# A nanobody against a MoaD/ThiS family protein

The target is a MoaD/ThiS family protein from Paenibacillaceae, or possibly one domain of it: MRIEASVPGLLTDCTGGRAKFPLEADTLREALDRMFSDYPLLKRHVYNENGEVRKHVLLCYNKDNIDWLDDLDIPLRPGDKLFVMQLVSGG

The starting binder is a nanobody: QVQLQESGGGLVQAGGSLRLSCAASGQTSDIFMMGWFRQAPGKEREFVALILWSDGRTYYADSVQGRFTISRDNAETTVYLQMNSLKPEDTAVYYCAAEEELTSGELGDLEYWGQGTQVTVSS

Modelled complex:
Amino acid sequence: MRIEASVPGLLTDCTGGRAKFPLEADTLREALDRMFSDYPLLKRHVYNENGEVRKHVLLCYNKDNIDWLDDLDIPLRPGDKLFVMQLVSGG
Amino acid sequence: QVQLQESGGGLVQAGGSLRLSCAASGQTSDIFMMGWFRQAPGKEREFVALILWSDGRTYYADSVQGRFTISRDNAETTVYLQMNSLKPEDTAVYYCAAEEELTSGELGDLEYWGQGTQVTVSS
């Protein structure tokens, strides 16, 4: 299943200069694993050393904060989207 | 369409408190997030606080953490920003913003914005 991931402009240096890019995956867990395998610098900006999403980062699957989801083995559907957002000064 | 109206701004002395309100009207049932931003003269607009509707989680800029609290009413059409221990550097126009569906990773690309309310903190 092909879905779209989006990152803020401040993180495009971590994603090959792209603010939006495709991911090929069957589940949300696989999509996250592939995204951070493809872009390990992005992973460092999203997760702290304990594997937790940083407090200034919002990681959304469609309209859901991923930290709220109990199970990431959710089957992906056409048109699903991932968003990485930074909640920092200067917008 | 969603319309946002801020209120509660004003002049306050350093160390004081203010409470901002943002009322959303129109087609508000699909709002996913609401938040507060501010812009001081000659500076870029900056993130202040955000609340998600799905889980009620709140997020704050480092500069306001521990001093400001974002909250929502039970009807979930109004958000508040309680601002305590105000400093002169908090002086800015405060904007409410809302989003129904994300289209980018840029926090400044939210769909709906209010007109702003002035907060002035005197020393």

Residues are numbered sequentially along each chain, without an antibody numbering scheme. The binder's CDR3 loop lies across the target's P8, F83, M85 and L87. CDR2 meets the target's L58, N65, D67 and W68, CDR1 reaches its K63, and the framework touches its H56 and L87 to S89.

All structures and binding changes here are computed by a model, and none is measured. Every mutation is in the binder, and each design is built on and compared with the best so far, called the reference.

## CDR3 and the surrounding contacts

L107I alters a CDR3 leucine that rests on the target's M85 and L87. After this mutation, the binder shows a predicted gain in affinity, and the design becomes the reference. Isoleucine keeps both partners, so the contacts alone do not explain the gain; its branched shape may fit them better.

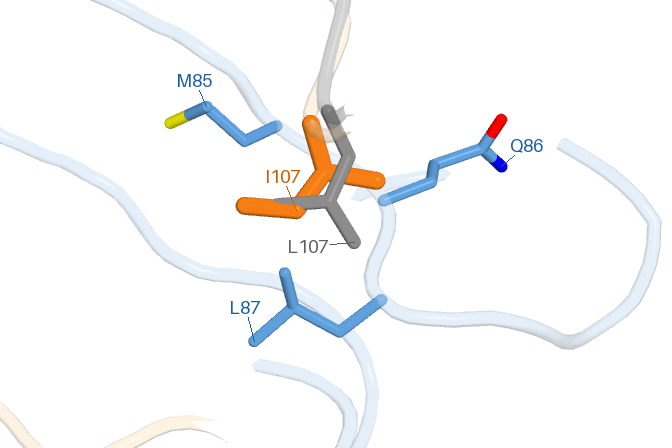
L107I is shown by the target's M85, Q86 and L87, with the old side chain gray, the new one orange and target residues blue. Throughout, dashed lines are the polar contacts of just the one model drawn; the text counts only contacts that most of the models share.

G105P replaces a glycine that only grazes the target's S6 to P8 and F83 to Q86. It yields a looser binder in the model. Proline sits against target S6, V7, P8 and F83, and binder F32 picks up target C60, but binder T103 loses its backbone hydrogen bond to target K20. The rigid ring may distort the loop.

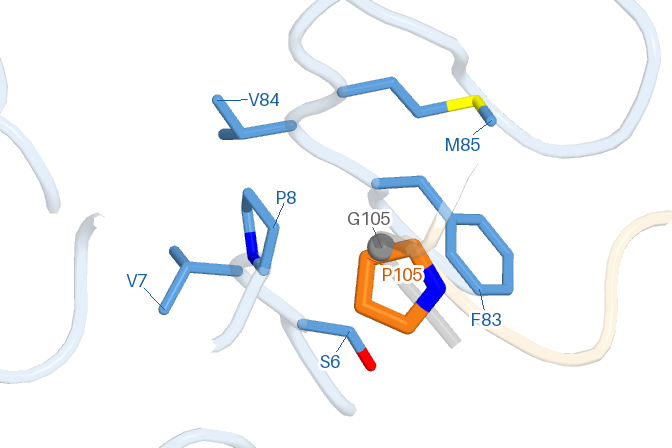
G105P is shown with the target's S6 to P8 and F83 to M85.

L50F/S104T/G105V changes the same glycine, a CDR2 leucine lying on target L87, and a serine that brushes target S6, K20, F83 and M85. With these mutations, binding would probably be severely compromised. The model cannot place the binder reliably. All three side chains grow, so crowding is plausible, but none can be singled out.

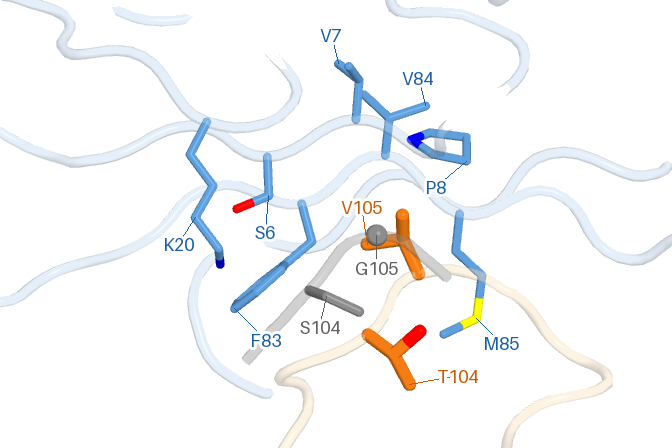
S104T and G105V are shown near the target's S6 to P8, K20 and F83 to M85.

F32Y adds a hydroxyl to the CDR1 ring lying against target K63. The binder is now predicted to bind less readily. Tyrosine keeps that contact and adds none, so its polar tip may go uncompensated.

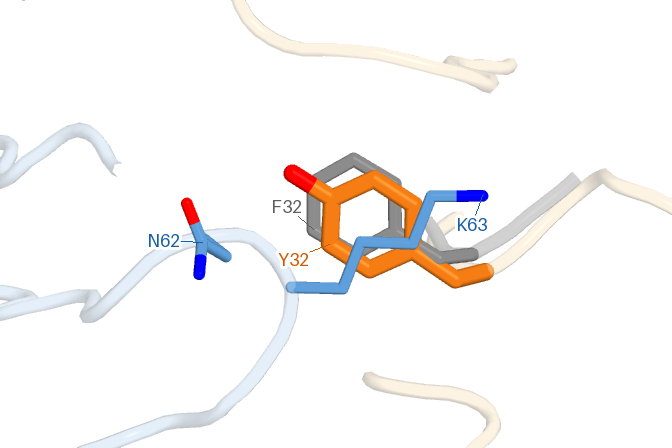
F32Y is shown beside the target's N62 and K63.

S104K lengthens the serine near target S6, K20, F83 and M85. All told, this variant is expected to bind far more weakly. No dependable pose emerges. Lysine may be too long for the space, and target K20 could repel its charge.

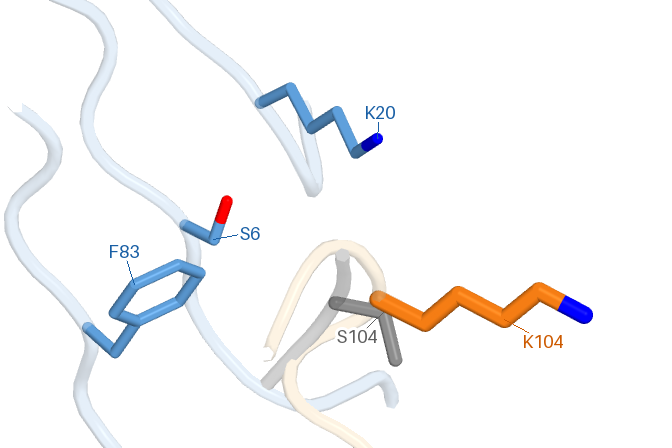
S104K is shown with the target's S6, K20 and F83.

G105A adds a methyl group where glycine skims the target's two segments around P8 and M85. Predicted binding improves, and the mutation joins L107I in the reference. Alanine packs against target S6, V7 and P8, probably filling a small gap without proline's backbone constraint.

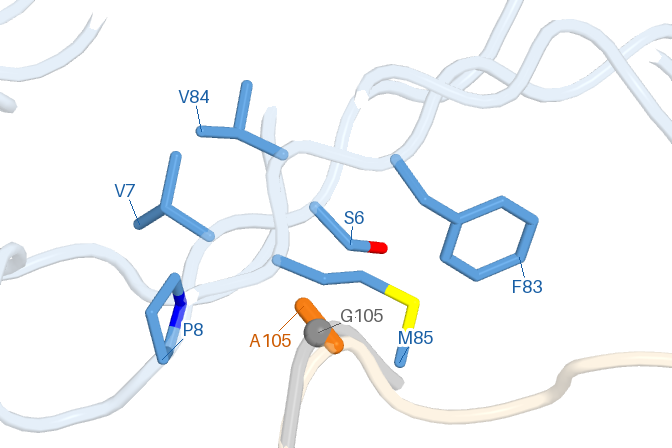
G105A is shown among the target's S6 to P8 and F83 to M85.

## CDR2 and the target's W68 and L87

D55R reverses the charge of an aspartate resting on target W68. Afterwards, the model shows a loss in affinity relative to the reference. Arginine stays on W68 and hydrogen-bonds to its backbone, and binder F32 gains target C60, while binder E46 loses target S89. The binder may shift unfavorably to accommodate it; a new hydrogen bond does not guarantee a better interface.

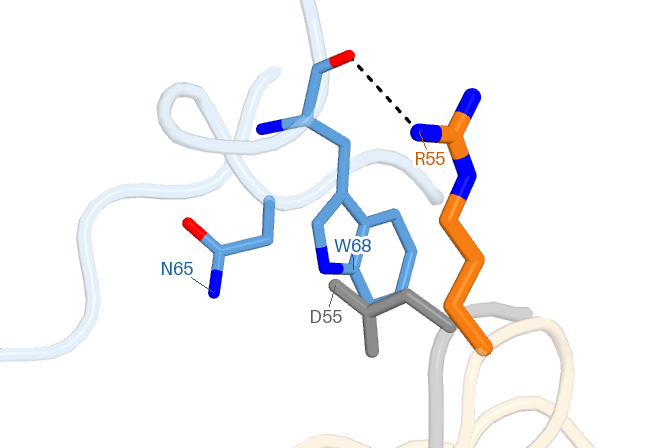
D55R is shown with the target's N65 and W68.

F32L/L50I/S54G changes the ring on target K63, the leucine on target L87, and a serine just reaching target K63 and W68. The combination yields a much looser binder in the prediction. L32 retains K63, but I50 scarcely reaches L87 and G54 has no lasting contact. Binder E46 also loses target S89, and binder E100 its backbone hydrogen bond to K63. The blame cannot be divided among the three.

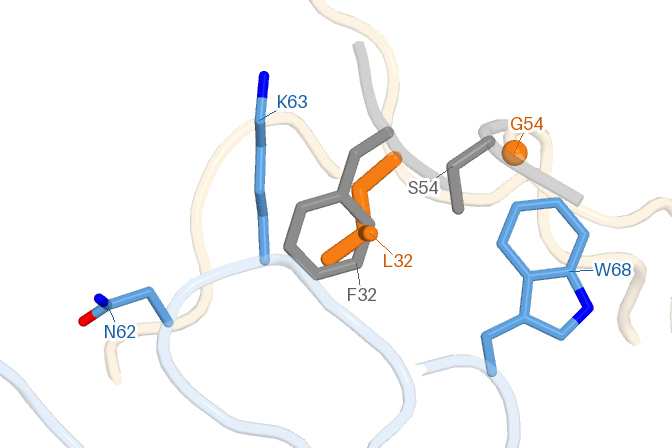
F32L and S54G are shown near the target's N62, K63 and W68.

L50A trims the leucine on target L87, with no other mutation. Binding would probably be badly compromised. Alanine makes no consistent contact with the target, and although binder F32 gains target C60, the lost hydrophobic packing appears to matter more.

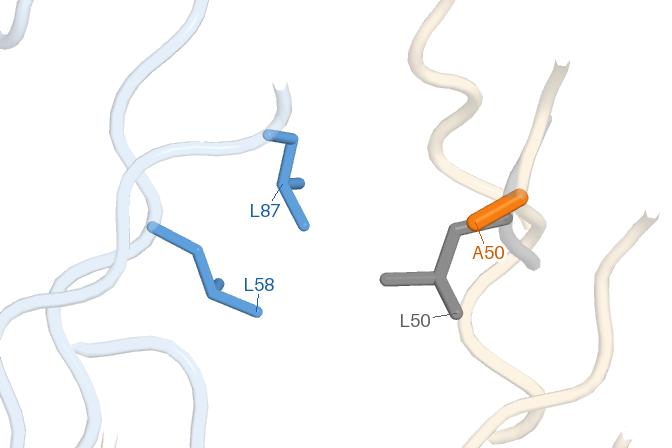
L50A is shown with the target's L58 and L87.

R57F replaces an arginine that forms a salt bridge with target D67. The modelled binder now binds less readily. Phenylalanine lies against target N65 and W68, but the salt bridge is gone and binder F47 loses target V88. Aromatic packing seems a poor substitute for the charge pair.

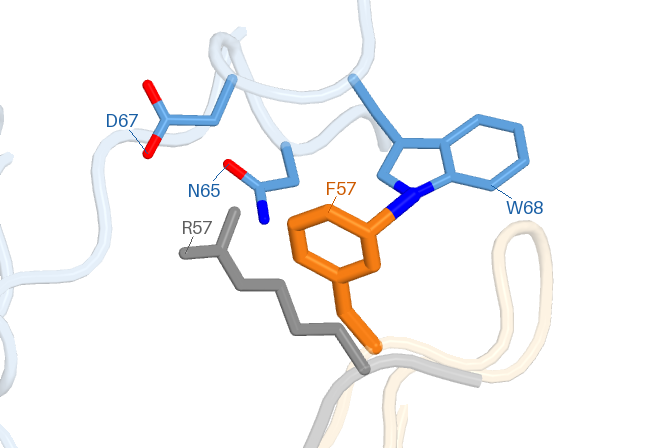
R57F is shown beside the target's N65, D67 and W68.

L50S puts a polar side chain in place of the leucine against target L87. All told, the variant is predicted to bind much more weakly, and its placement is uncertain. As with alanine, the likely problem is too little hydrophobic surface reaching L87.

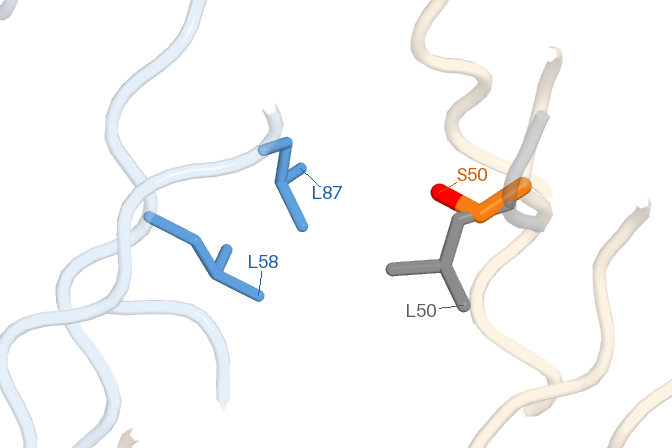
L50S is shown with the target's L58 and L87.

## Contacts across the three loops

Y59T/L102R/I107L alters a tyrosine that lies on target L58 and L87 and hydrogen-bonds to N65, a leucine on target C60, F83 and M85, and the isoleucine on target M85 and L87. Predicted binding worsens sharply, with no trustworthy pose. Reverting position 107 presumably costs something, and removing the ring or putting a charge on a hydrophobic patch could cost more, though their effects are not separated.

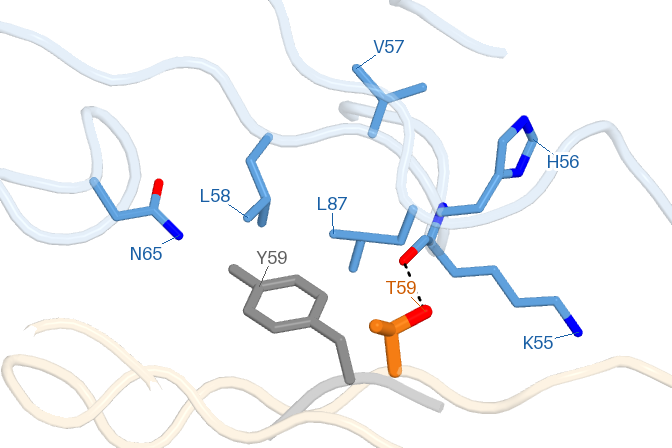
Y59T is shown with the target's K55 to L58, N65 and L87.

F32H exchanges the phenylalanine on target K63 for a smaller, polar ring. After this mutation, the computed loss in affinity is large. Histidine still touches K63, but binder E100 loses its backbone hydrogen bond there and binder E46 leaves target S89. Together with tyrosine, this suggests that polarity is unwelcome against the lysine's hydrocarbon stem.

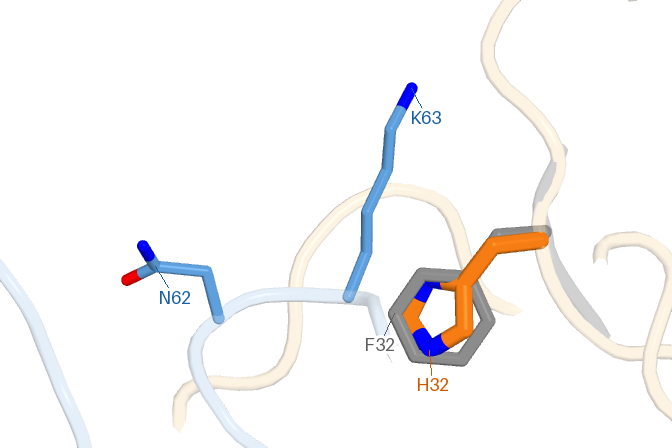
F32H is shown beside the target's N62 and K63.

F32M/W53M/A105P changes that phenylalanine, a tryptophan with no stable target contact, and the alanine on target S6 to P8. It yields a looser binder in the model. M32 and P105 keep the old partners, and M53 remains disengaged. Binder R57 gains target W68, while binder F47 loses target V88. Binder T103 loses its bond to target K20, as it did with G105P, making proline a reasonable suspect.

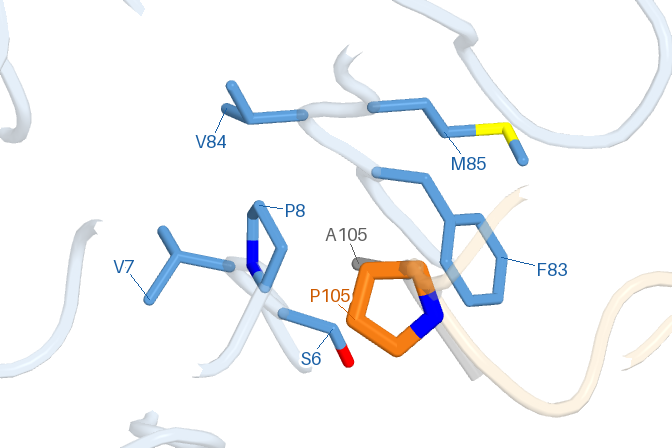
A105P is shown with the target's S6 to P8 and F83 to M85.

L50I/D55S/A105L replaces the leucine on target L87, the aspartate on target W68 and the alanine on target S6 to P8. Binding would probably be greatly compromised, and the model settles on no convincing arrangement. Leucine may overfill position 105, but isoleucine at 50 also appeared in an earlier large loss, so the cause remains open.

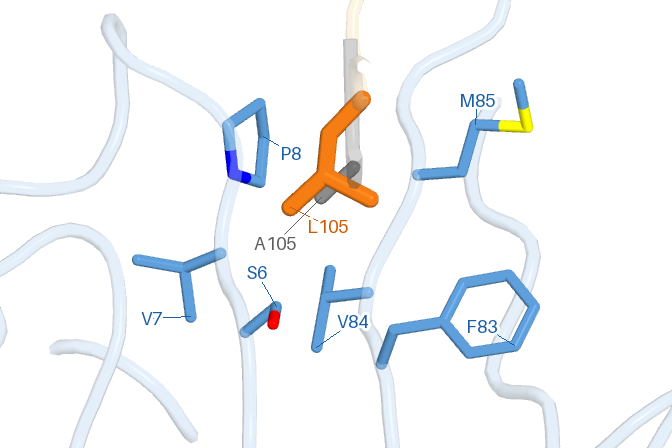
A105L is shown among the target's S6 to P8 and F83 to M85.

F32M/S54R/R57K changes the ring on target K63, the serine grazing target K63 and W68, and the arginine paired with target D67. The binder is now predicted to bind more readily, and all three mutations enter the reference. M32 keeps K63, K57 keeps the salt bridge, and binder A61 gains target S89. R54 forms a salt bridge with target D64 and rests on W68. That pairing is an appealing explanation, but the gain belongs to the set.

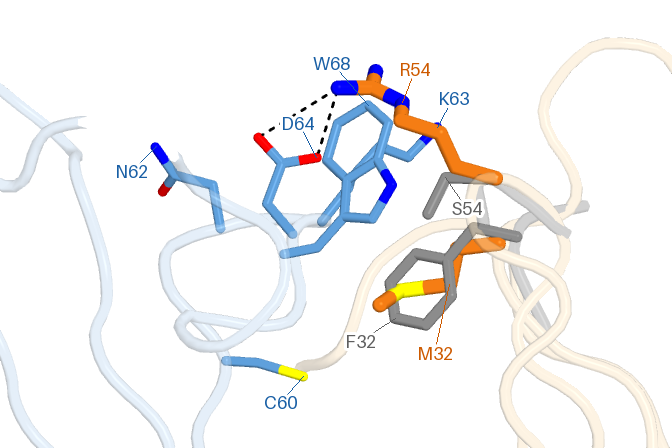
F32M and S54R are shown with the target's C60, N62 to D64 and W68.

E100V/A105R/I107Y alters a glutamate with a backbone hydrogen bond to target K63, the alanine on target S6 to P8, and the isoleucine on target M85 and L87. All told, the variant is expected to bind far more weakly. It has no reliable pose; the two larger side chains may push CDR3 away, though the individual effects are unknown.

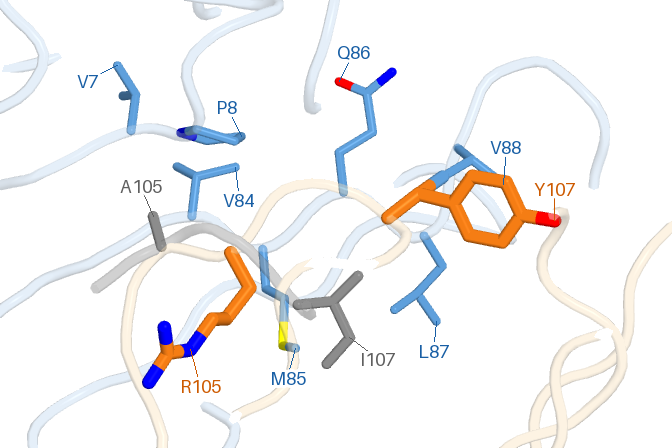
A105R and I107Y are shown near the target's V7, P8 and V84 to V88.

## The whole interface

The best design carries F32M/S54R/R57K/G105A/L107I. It is predicted to bind far better than the starting nanobody, with a confidently modelled interface.

Its sequence is: QVQLQESGGGLVQAGGSLRLSCAASGQTSDIMMMGWFRQAPGKEREFVALILWRDGKTYYADSVQGRFTISRDNAETTVYLQMNSLKPEDTAVYYCAAEEELTSAEIGDLEYWGQGTQVTVSS

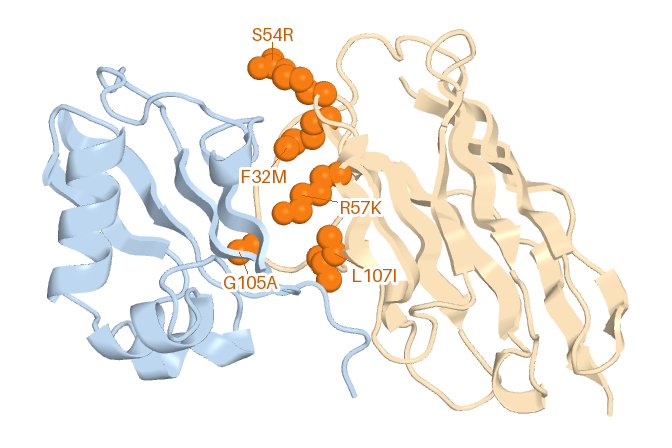
The final complex is shown with the target pale blue, the binder pale orange and side chains that differ from the start as orange spheres.

The predictions favor closely fitted hydrophobic side chains over the target's L58, F83, M85 and L87. In the binder, L50 and I107 have the most direct support, and F47, L52, Y59 and L102 complete the patch. Beside target S6 to P8, they favor alanine at binder position 105, in a loop that keeps T103's backbone hydrogen bond to target K20.

Around this core, they favor a nonpolar residue at binder position 32 against target K63, phenylalanine or methionine, with binder E100's backbone bond intact. They also favor a positive charge at binder position 57 facing target D67, and perhaps another at 54 facing target D64.

The changes to avoid, according to the model, are small side chains at binder position 50, polar rings at 32, arginine at 55, phenylalanine at 57, lysine at 104 and proline at 105. Larger residues at 105 also look risky, although they appear only alongside other mutations.